Designing a minibinder against a LuxR-type HTH protein

The target was an HTH luxR-type domain-containing protein from Bacillales.

Target sequence: MMPIHADELNVLHQFYSNYGLTQREKEILSLLATYGYTNKEIAENCCISEKTVKIHLANIMNKIGIGSMRKLLALLLQQALLVSRLGANDQVRVASVGMV

Starting binder sequence: SSMLLRILRVFLSFVSVEEQKRVVRELIRRGVITAADARDIVREVLREAKNDPDSIHGPEALAEAEEFLRELEEMENS

The predicted pose of the binder on its target:
Amino acid sequence: MMPIHADELNVLHQFYSNYGLTQREKEILSLLATYGYTNKEIAENCCISEKTVKIHLANIMNKIGIGSMRKLLALLLQQALLVSRLGANDQVRVASVGMV
Amino acid sequence: SSMLLRILRVFLSFVSVEEQKRVVRELIRRGVITAADARDIVREVLREAKNDPDSIHGPEALAEAEEFLRELEEMENS
Repeated sequence: MMPIHADELNVLHQFYSNYGLTQREKEILSLLATYGYTNKEIAENCCISEKTVKIHLANIMNKIGIGSMRKLLALLLQQALLVSRLGANDQVRVASVGMV
Repeated sequence: SSMLLRILRVFLSFVSVEEQKRVVRELIRRGVITAADARDIVREVLREAKNDPDSIHGPEALAEAEEFLRELEEMENS
């Protein structure tokens, strides 16, 4: 099984449930969030073009209501910190670095 | 934590060196990442920025990032 655990699945599941992502959009977001893949790496993994990856990412961003990859990555980083905090009980506010 | 580090690496590649320093220092201060983790991430981000012809970073920013990398190396050795 992939190294994705229940708490990591909860982070991604919240995105999936709240925004009505398609199957392909879920796959792309999961690759980005889990492995930090570039668009080229996502395209290779999914056997699609980089142009198609960019279209899916744009659709994901539109559904979430954000306008840039920087903001998407900041949001994903914030969620990853919340998962880490559940294990470490530290408080880190990433919102201040999502200034794009 | 490996998911955190991977997302952090990608995020840092999208922000200025000033923002990279701010984020990394805060995460180290709060104990979320180690100086060693930060060193490895910053080294990789800097290497990619130097090799990217479309990089947003000019020579002054790259020099600033090199100095920050040395700071992180010193923190680990102390």

All structures and binding effects described here were predicted by computer rather than measured in a laboratory.

1. The starting binder served as the first template, the design on which substitutions were made and against which they were judged. In its second helix, Val23, which touched target Val97, was changed to Phe. The substitution was predicted to be neutral and was not kept. The ring additionally reached target Leu77, Val94 and Met99, so broader contact alone did not raise the ranking.

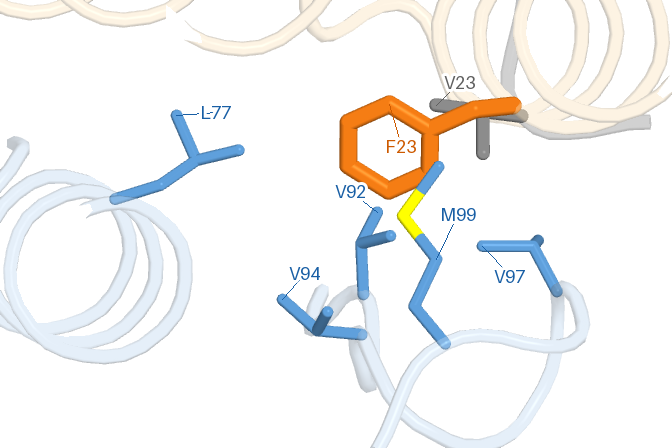
Val23 to Phe, with the old side chain in gray, the new one in orange, and target Leu77, Val94, Val97 and Met99 in blue. The close-ups each come from a single predicted structure, whose polar contacts are dashed; some don't hold up in repeat predictions, and the text doesn't count them.

2. Phe11 to Pro replaced a ring in the binder's first helix that lay against target Leu73, Ala74, Leu77 and Val97. This design ranked far lower than the template, and no reliable complex was modelled. Proline probably both removed hydrophobic contact and disturbed the helix.

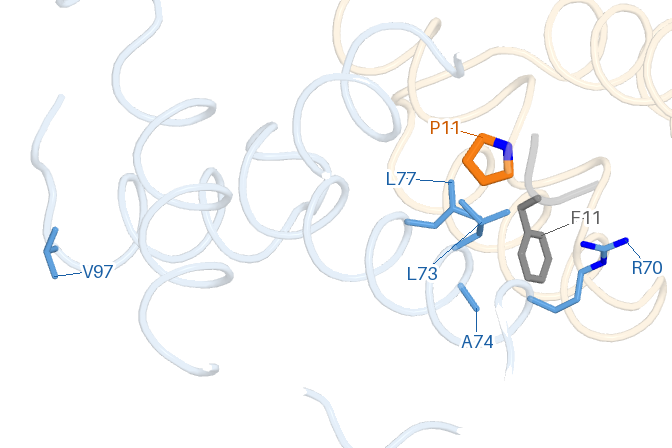
Phe11 to Pro, beside target Leu73, Ala74, Leu77 and Val97.

3. Ala65 to Met altered a residue in the binder's fourth helix that had no consistent contact with the target. The substitution was predicted to be harmless, though it offered no gain and was not adopted. Methionine likewise found no lasting partner, suggesting that this position lay outside the interface.

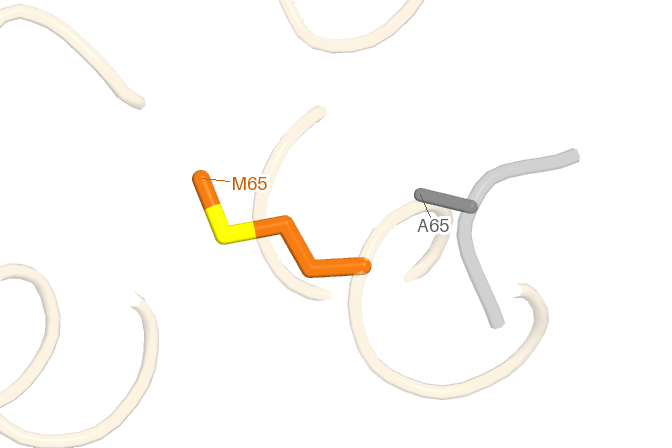
Ala65 to Met, with no target residue near enough to be drawn.

4. Phe14 to Asp changed a first-helix residue that rested on target Met69 and Leu73 and hydrogen-bonded through its backbone to target Arg70. The design came out behind in the prediction, with its placement uncertain. A short, charged side chain was probably a poor cover for those two hydrophobic residues.

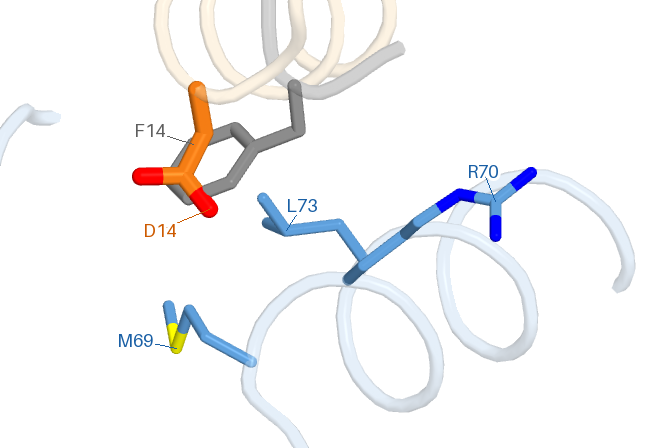
Phe14 to Asp, near target Met69, Arg70 and Leu73.

5. Glu19 to Phe replaced an acidic residue in the binder's second helix that only grazed target Arg70. The substitution was expected to reduce affinity, and no clear binding arrangement emerged. Losing a negative charge near the arginine may have mattered despite the light contact.

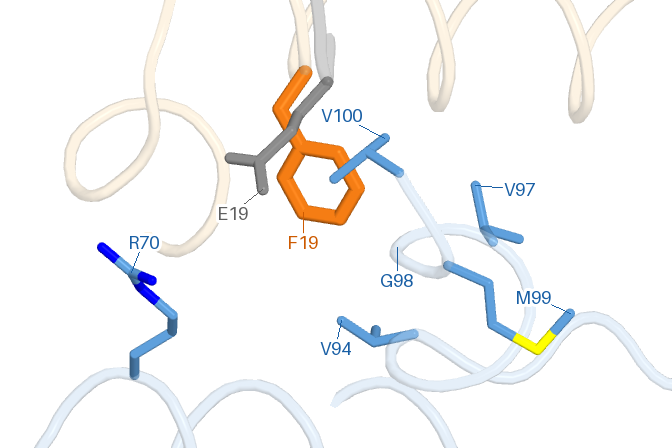
Glu19 to Phe, with target Arg70, Val97 and Met99.

6. Phe11 to Met exchanged the binder's ring on target Leu73, Ala74, Leu77 and Val97 for a flexible, nonpolar chain. It was predicted to be strongly deleterious. The binder could not be placed with confidence, suggesting that hydrophobic character alone was insufficient here.

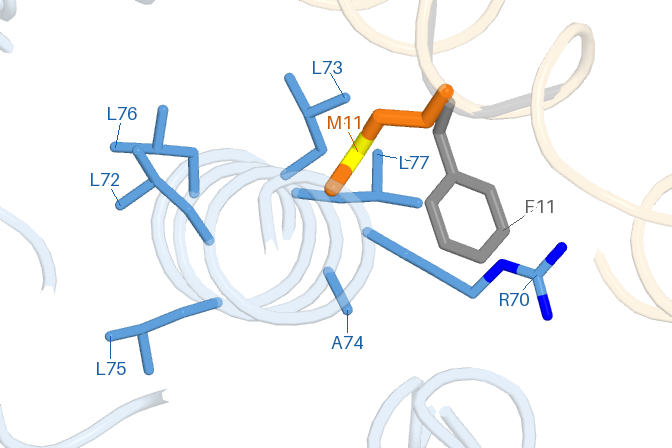
Phe11 to Met, overlaid on the template's pose, with target Leu73, Ala74 and Leu77.

7. Leu27 to Ser put a small polar group in the binder's second helix, where leucine had just brushed target Val92. The design ranked lower and gave no dependable complex. So faint a contact did not explain the loss, although leucine may have supported the binder's own fold.

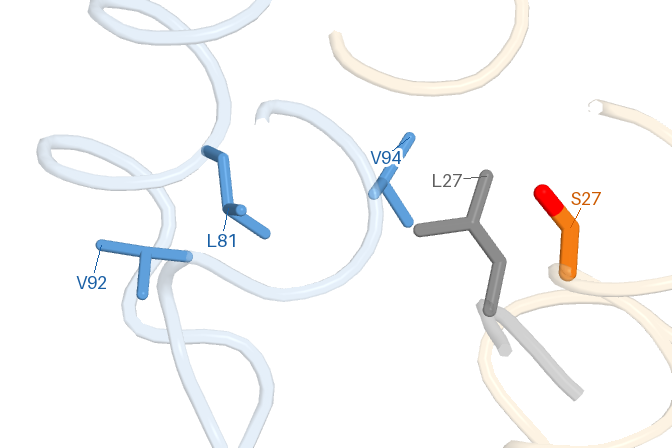
Leu27 to Ser, near target Leu81, Val92 and Val94.

8. Phe11 to Ile introduced a branched side chain where the binder met target Leu73, Ala74, Leu77 and Val97. The prediction put this design far behind the template and left its binding geometry unresolved. Isoleucine, which branches close to the backbone, probably could not reproduce the reach and flat face of the ring.

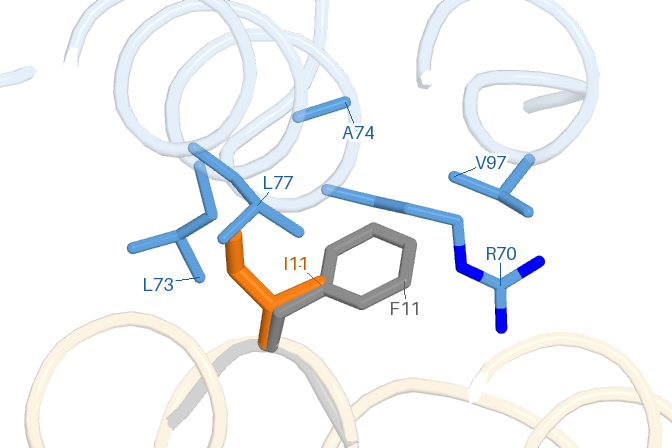
Phe11 to Ile, laid onto the template's pose, with target Leu73, Ala74, Leu77 and Val97.

9. Ile7 to Leu reshaped a first-helix residue nestled against target Ala33, Leu76 and Leu77. Affinity was expected to stay about the same, and the template retained isoleucine. Leucine touched the same residues, so this hydrophobic patch seemed to accept either branching pattern at this size.

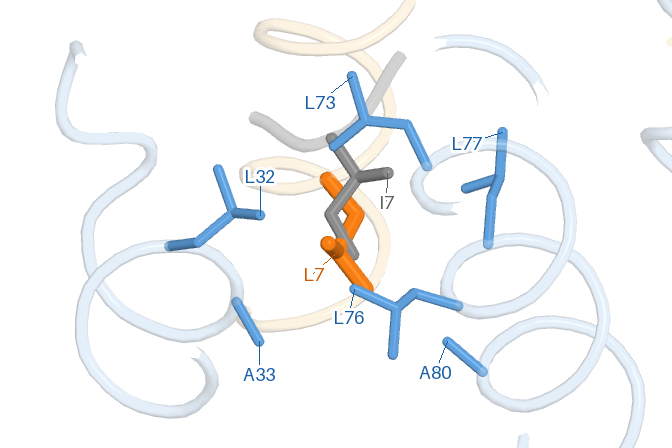
Ile7 to Leu, among target Ala33, Leu76 and Leu77.

10. Val10 to Trp enlarged a first-helix residue that contacted target Gly36 and Leu73. The substitution was predicted to be harmful, and the model did not settle on a trustworthy complex. The wide, rigid indole may have been difficult to fit beside the target loop containing Gly36.

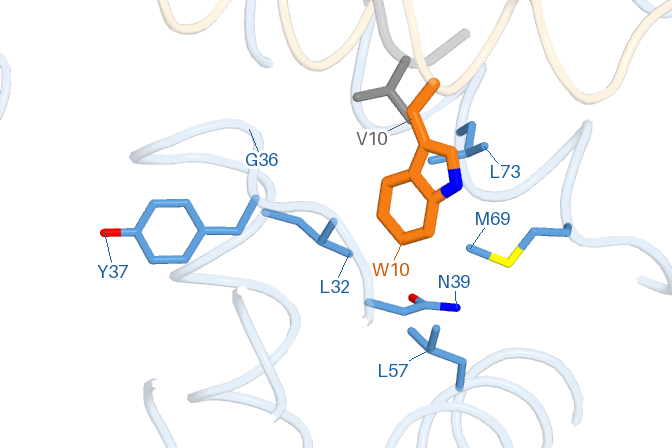
Val10 to Trp, with target Gly36, Tyr37 and Leu73.

11. Phe11 to Ala left only a methyl group where the binder's ring had covered target Leu73, Ala74, Leu77 and Val97. A large reduction in affinity was predicted, with no well-defined binding mode. Because alanine suits helices, the result pointed to lost side-chain packing rather than a disrupted backbone.

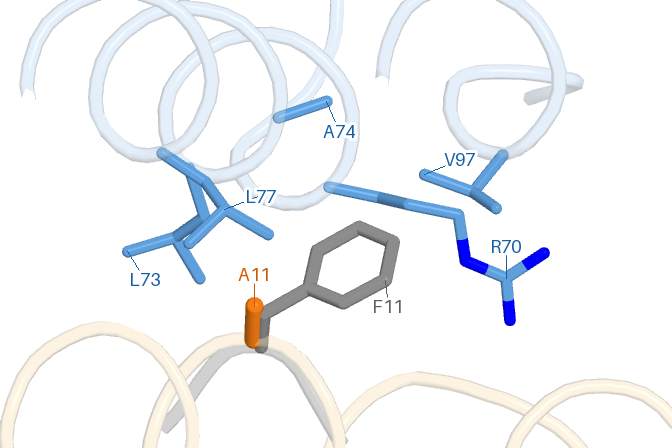
Phe11 to Ala, superimposed on the template's pose, with target Leu73, Ala74, Leu77 and Val97.

12. Phe14 to Tyr added a hydroxyl to the binder residue that lay on target Met69 and Leu73 and made a backbone hydrogen bond to target Arg70. The design ranked higher and became the template. Tyrosine kept the hydrophobic contacts, consistent with a preference for an aromatic ring, but the hydrogen bond was no longer seen. The contacts did not account for the gain.

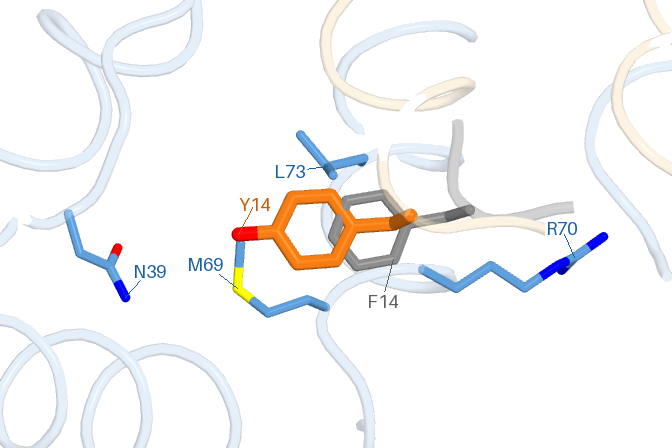
Phe14 to Tyr, beside target Asn39, Met69, Arg70 and Leu73.

13. Arg6 to Asn was made in the first helix of the Tyr14 template, where arginine touched target Thr34 and Tyr35 and hydrogen-bonded to the Thr34 backbone. The substitution was predicted to be highly beneficial and was carried forward. Asparagine preserved the hydrogen bond and the Tyr35 contact but no longer packed against Thr34. Elsewhere, binder Met3 lost contact with target Ala80, and binder Leu4 with target Leu77. A shorter, neutral side chain may have made the same bond at less cost in flexibility, though the contacts alone did not explain so large a gain.

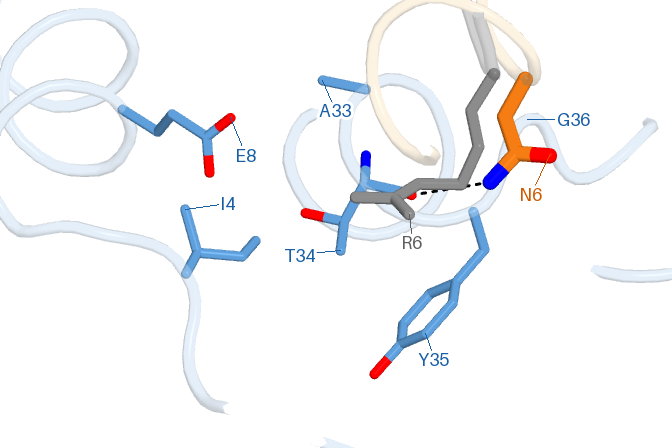
Arg6 to Asn, near target Ala33, Thr34, Tyr35 and Gly36.

14. Phe11 to Val was tested on the template carrying Asn6 and Tyr14, in which the ring touched target Arg70, Leu73, Ala74, Leu77 and Met99. The design came out far behind in the prediction and could not be positioned reliably. Valine was probably too short to span this surface.

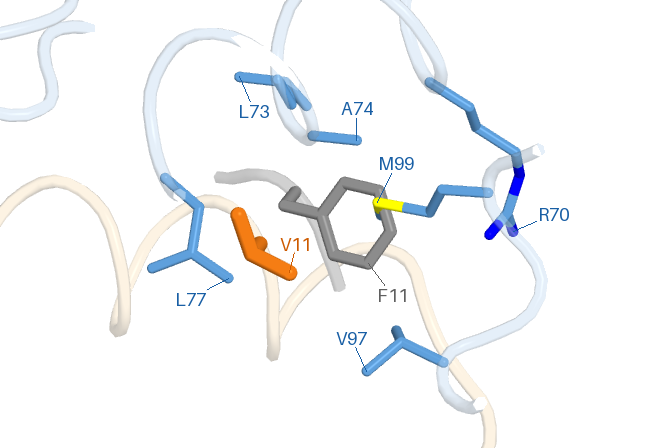
Phe11 to Val, with target Arg70, Leu73, Ala74, Leu77 and Met99.

15. Ile7 to Phe placed a ring at the binder position facing target Ala33, Leu76 and Leu77. This was expected to reduce affinity greatly, and no convincing complex was obtained. Since leucine had been tolerated, the likely difficulty was the ring's greater bulk and rigidity.

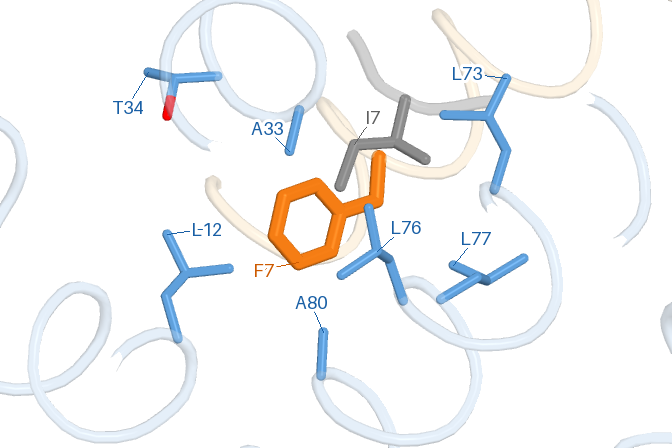
Ile7 to Phe, among target Ala33, Leu76 and Leu77.

16. Arg30 to Lys swapped basic residues in the binder's second helix, at a position then in marginal contact with target Val94 and Val97. The design ranked about level with the template, which kept arginine. Lysine only skimmed target Val92 and Arg93, suggesting a loosely engaged edge of the interface.

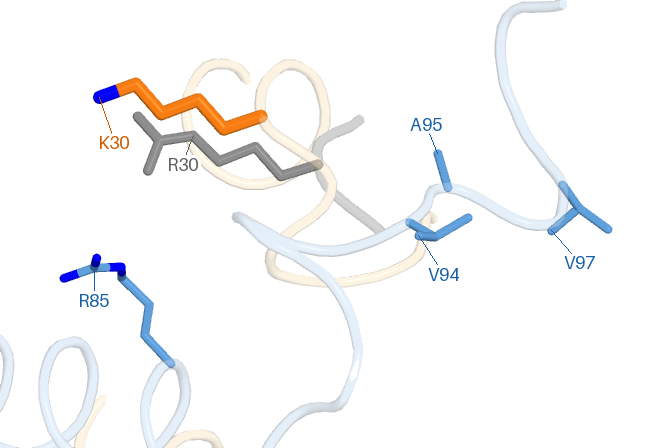
Arg30 to Lys, near target Arg85, Val94, Ala95 and Val97.

17. Phe11 to Arg brought a positive charge to the binder site that contacted target Arg70, Leu73, Ala74, Leu77 and Met99. The substitution was predicted to be very harmful, leaving the bound arrangement in doubt. Beyond the loss of the ring, burying a charge on a largely nonpolar surface near another arginine was probably costly.

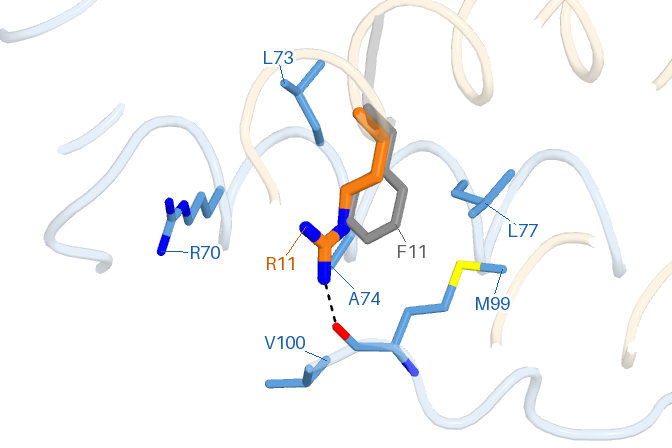
Phe11 to Arg, beside target Arg70, Leu73, Ala74, Leu77 and Met99.

18. Val10 to Arg put a long, charged side chain where the binder's valine touched target Gly36 and Leu73. It was expected to enhance affinity greatly, and this design became the template. Arginine retained those contacts, reached target Tyr37 and Thr38, and hydrogen-bonded to the Gly36 backbone. Binder Arg30 also gained contact with target Val92. Unlike tryptophan, the slender chain could probably bend along the loop and present a polar tip to its backbone.

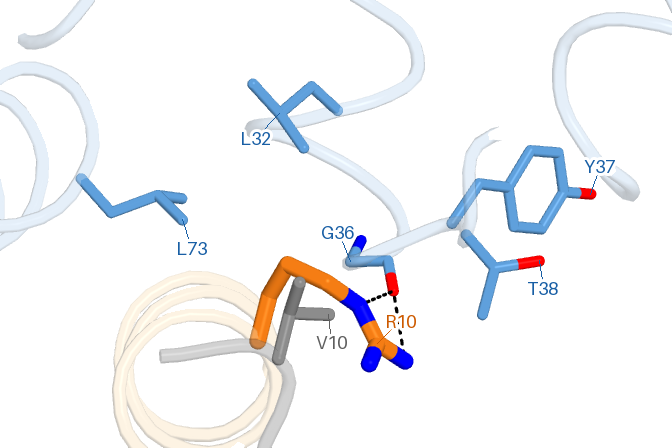
Val10 to Arg, with target Gly36, Tyr37, Thr38 and Leu73.

The best design overall combined Phe14 to Tyr, Arg6 to Asn and Val10 to Arg. It ranked far higher than the starting binder, and its interface was predicted with confidence.

Final binder sequence: SSMLLNILRRFLSYVSVEEQKRVVRELIRRGVITAADARDIVREVLREAKNDPDSIHGPEALAEAEEFLRELEEMENS

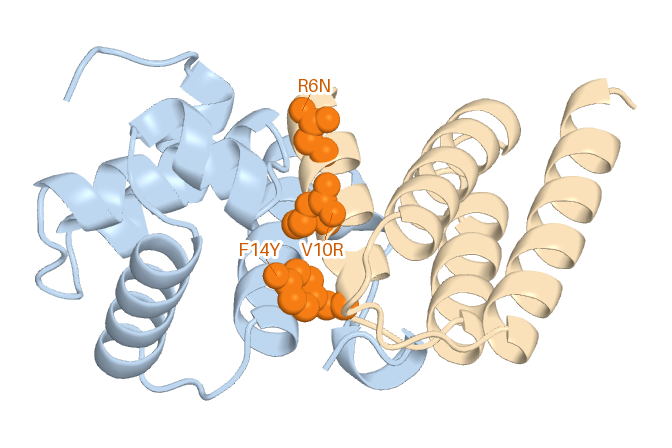
The final complex, with the target in pale blue, the binder in pale orange and the side chains that differ from the start as orange spheres.

The predictions favored a binder whose first helix laid well-fitted hydrophobic side chains on the target's helical surface around Leu73 and Leu77. Binder position 11 called for phenylalanine, since Pro, Met, Ile, Ala, Val and Arg all ranked far lower. Position 7 suited isoleucine or leucine but not phenylalanine, while position 14 favored an aromatic ring, preferably tyrosine, over aspartate. Binder Met3, Leu4 and Leu8 extended this nonpolar face, although they were not varied.

Along target Thr34 to Thr38, the predictions favored polar side chains able to hydrogen-bond to the backbone: compact asparagine at binder position 6, and flexible arginine rather than valine or bulky tryptophan at position 10. In the binder's second helix, they favored Leu27 over serine, and Glu19, which formed a salt bridge with target Arg70 in the final model, over phenylalanine. A larger hydrophobic residue at position 23 or a different basic one at position 30 brought no predicted benefit.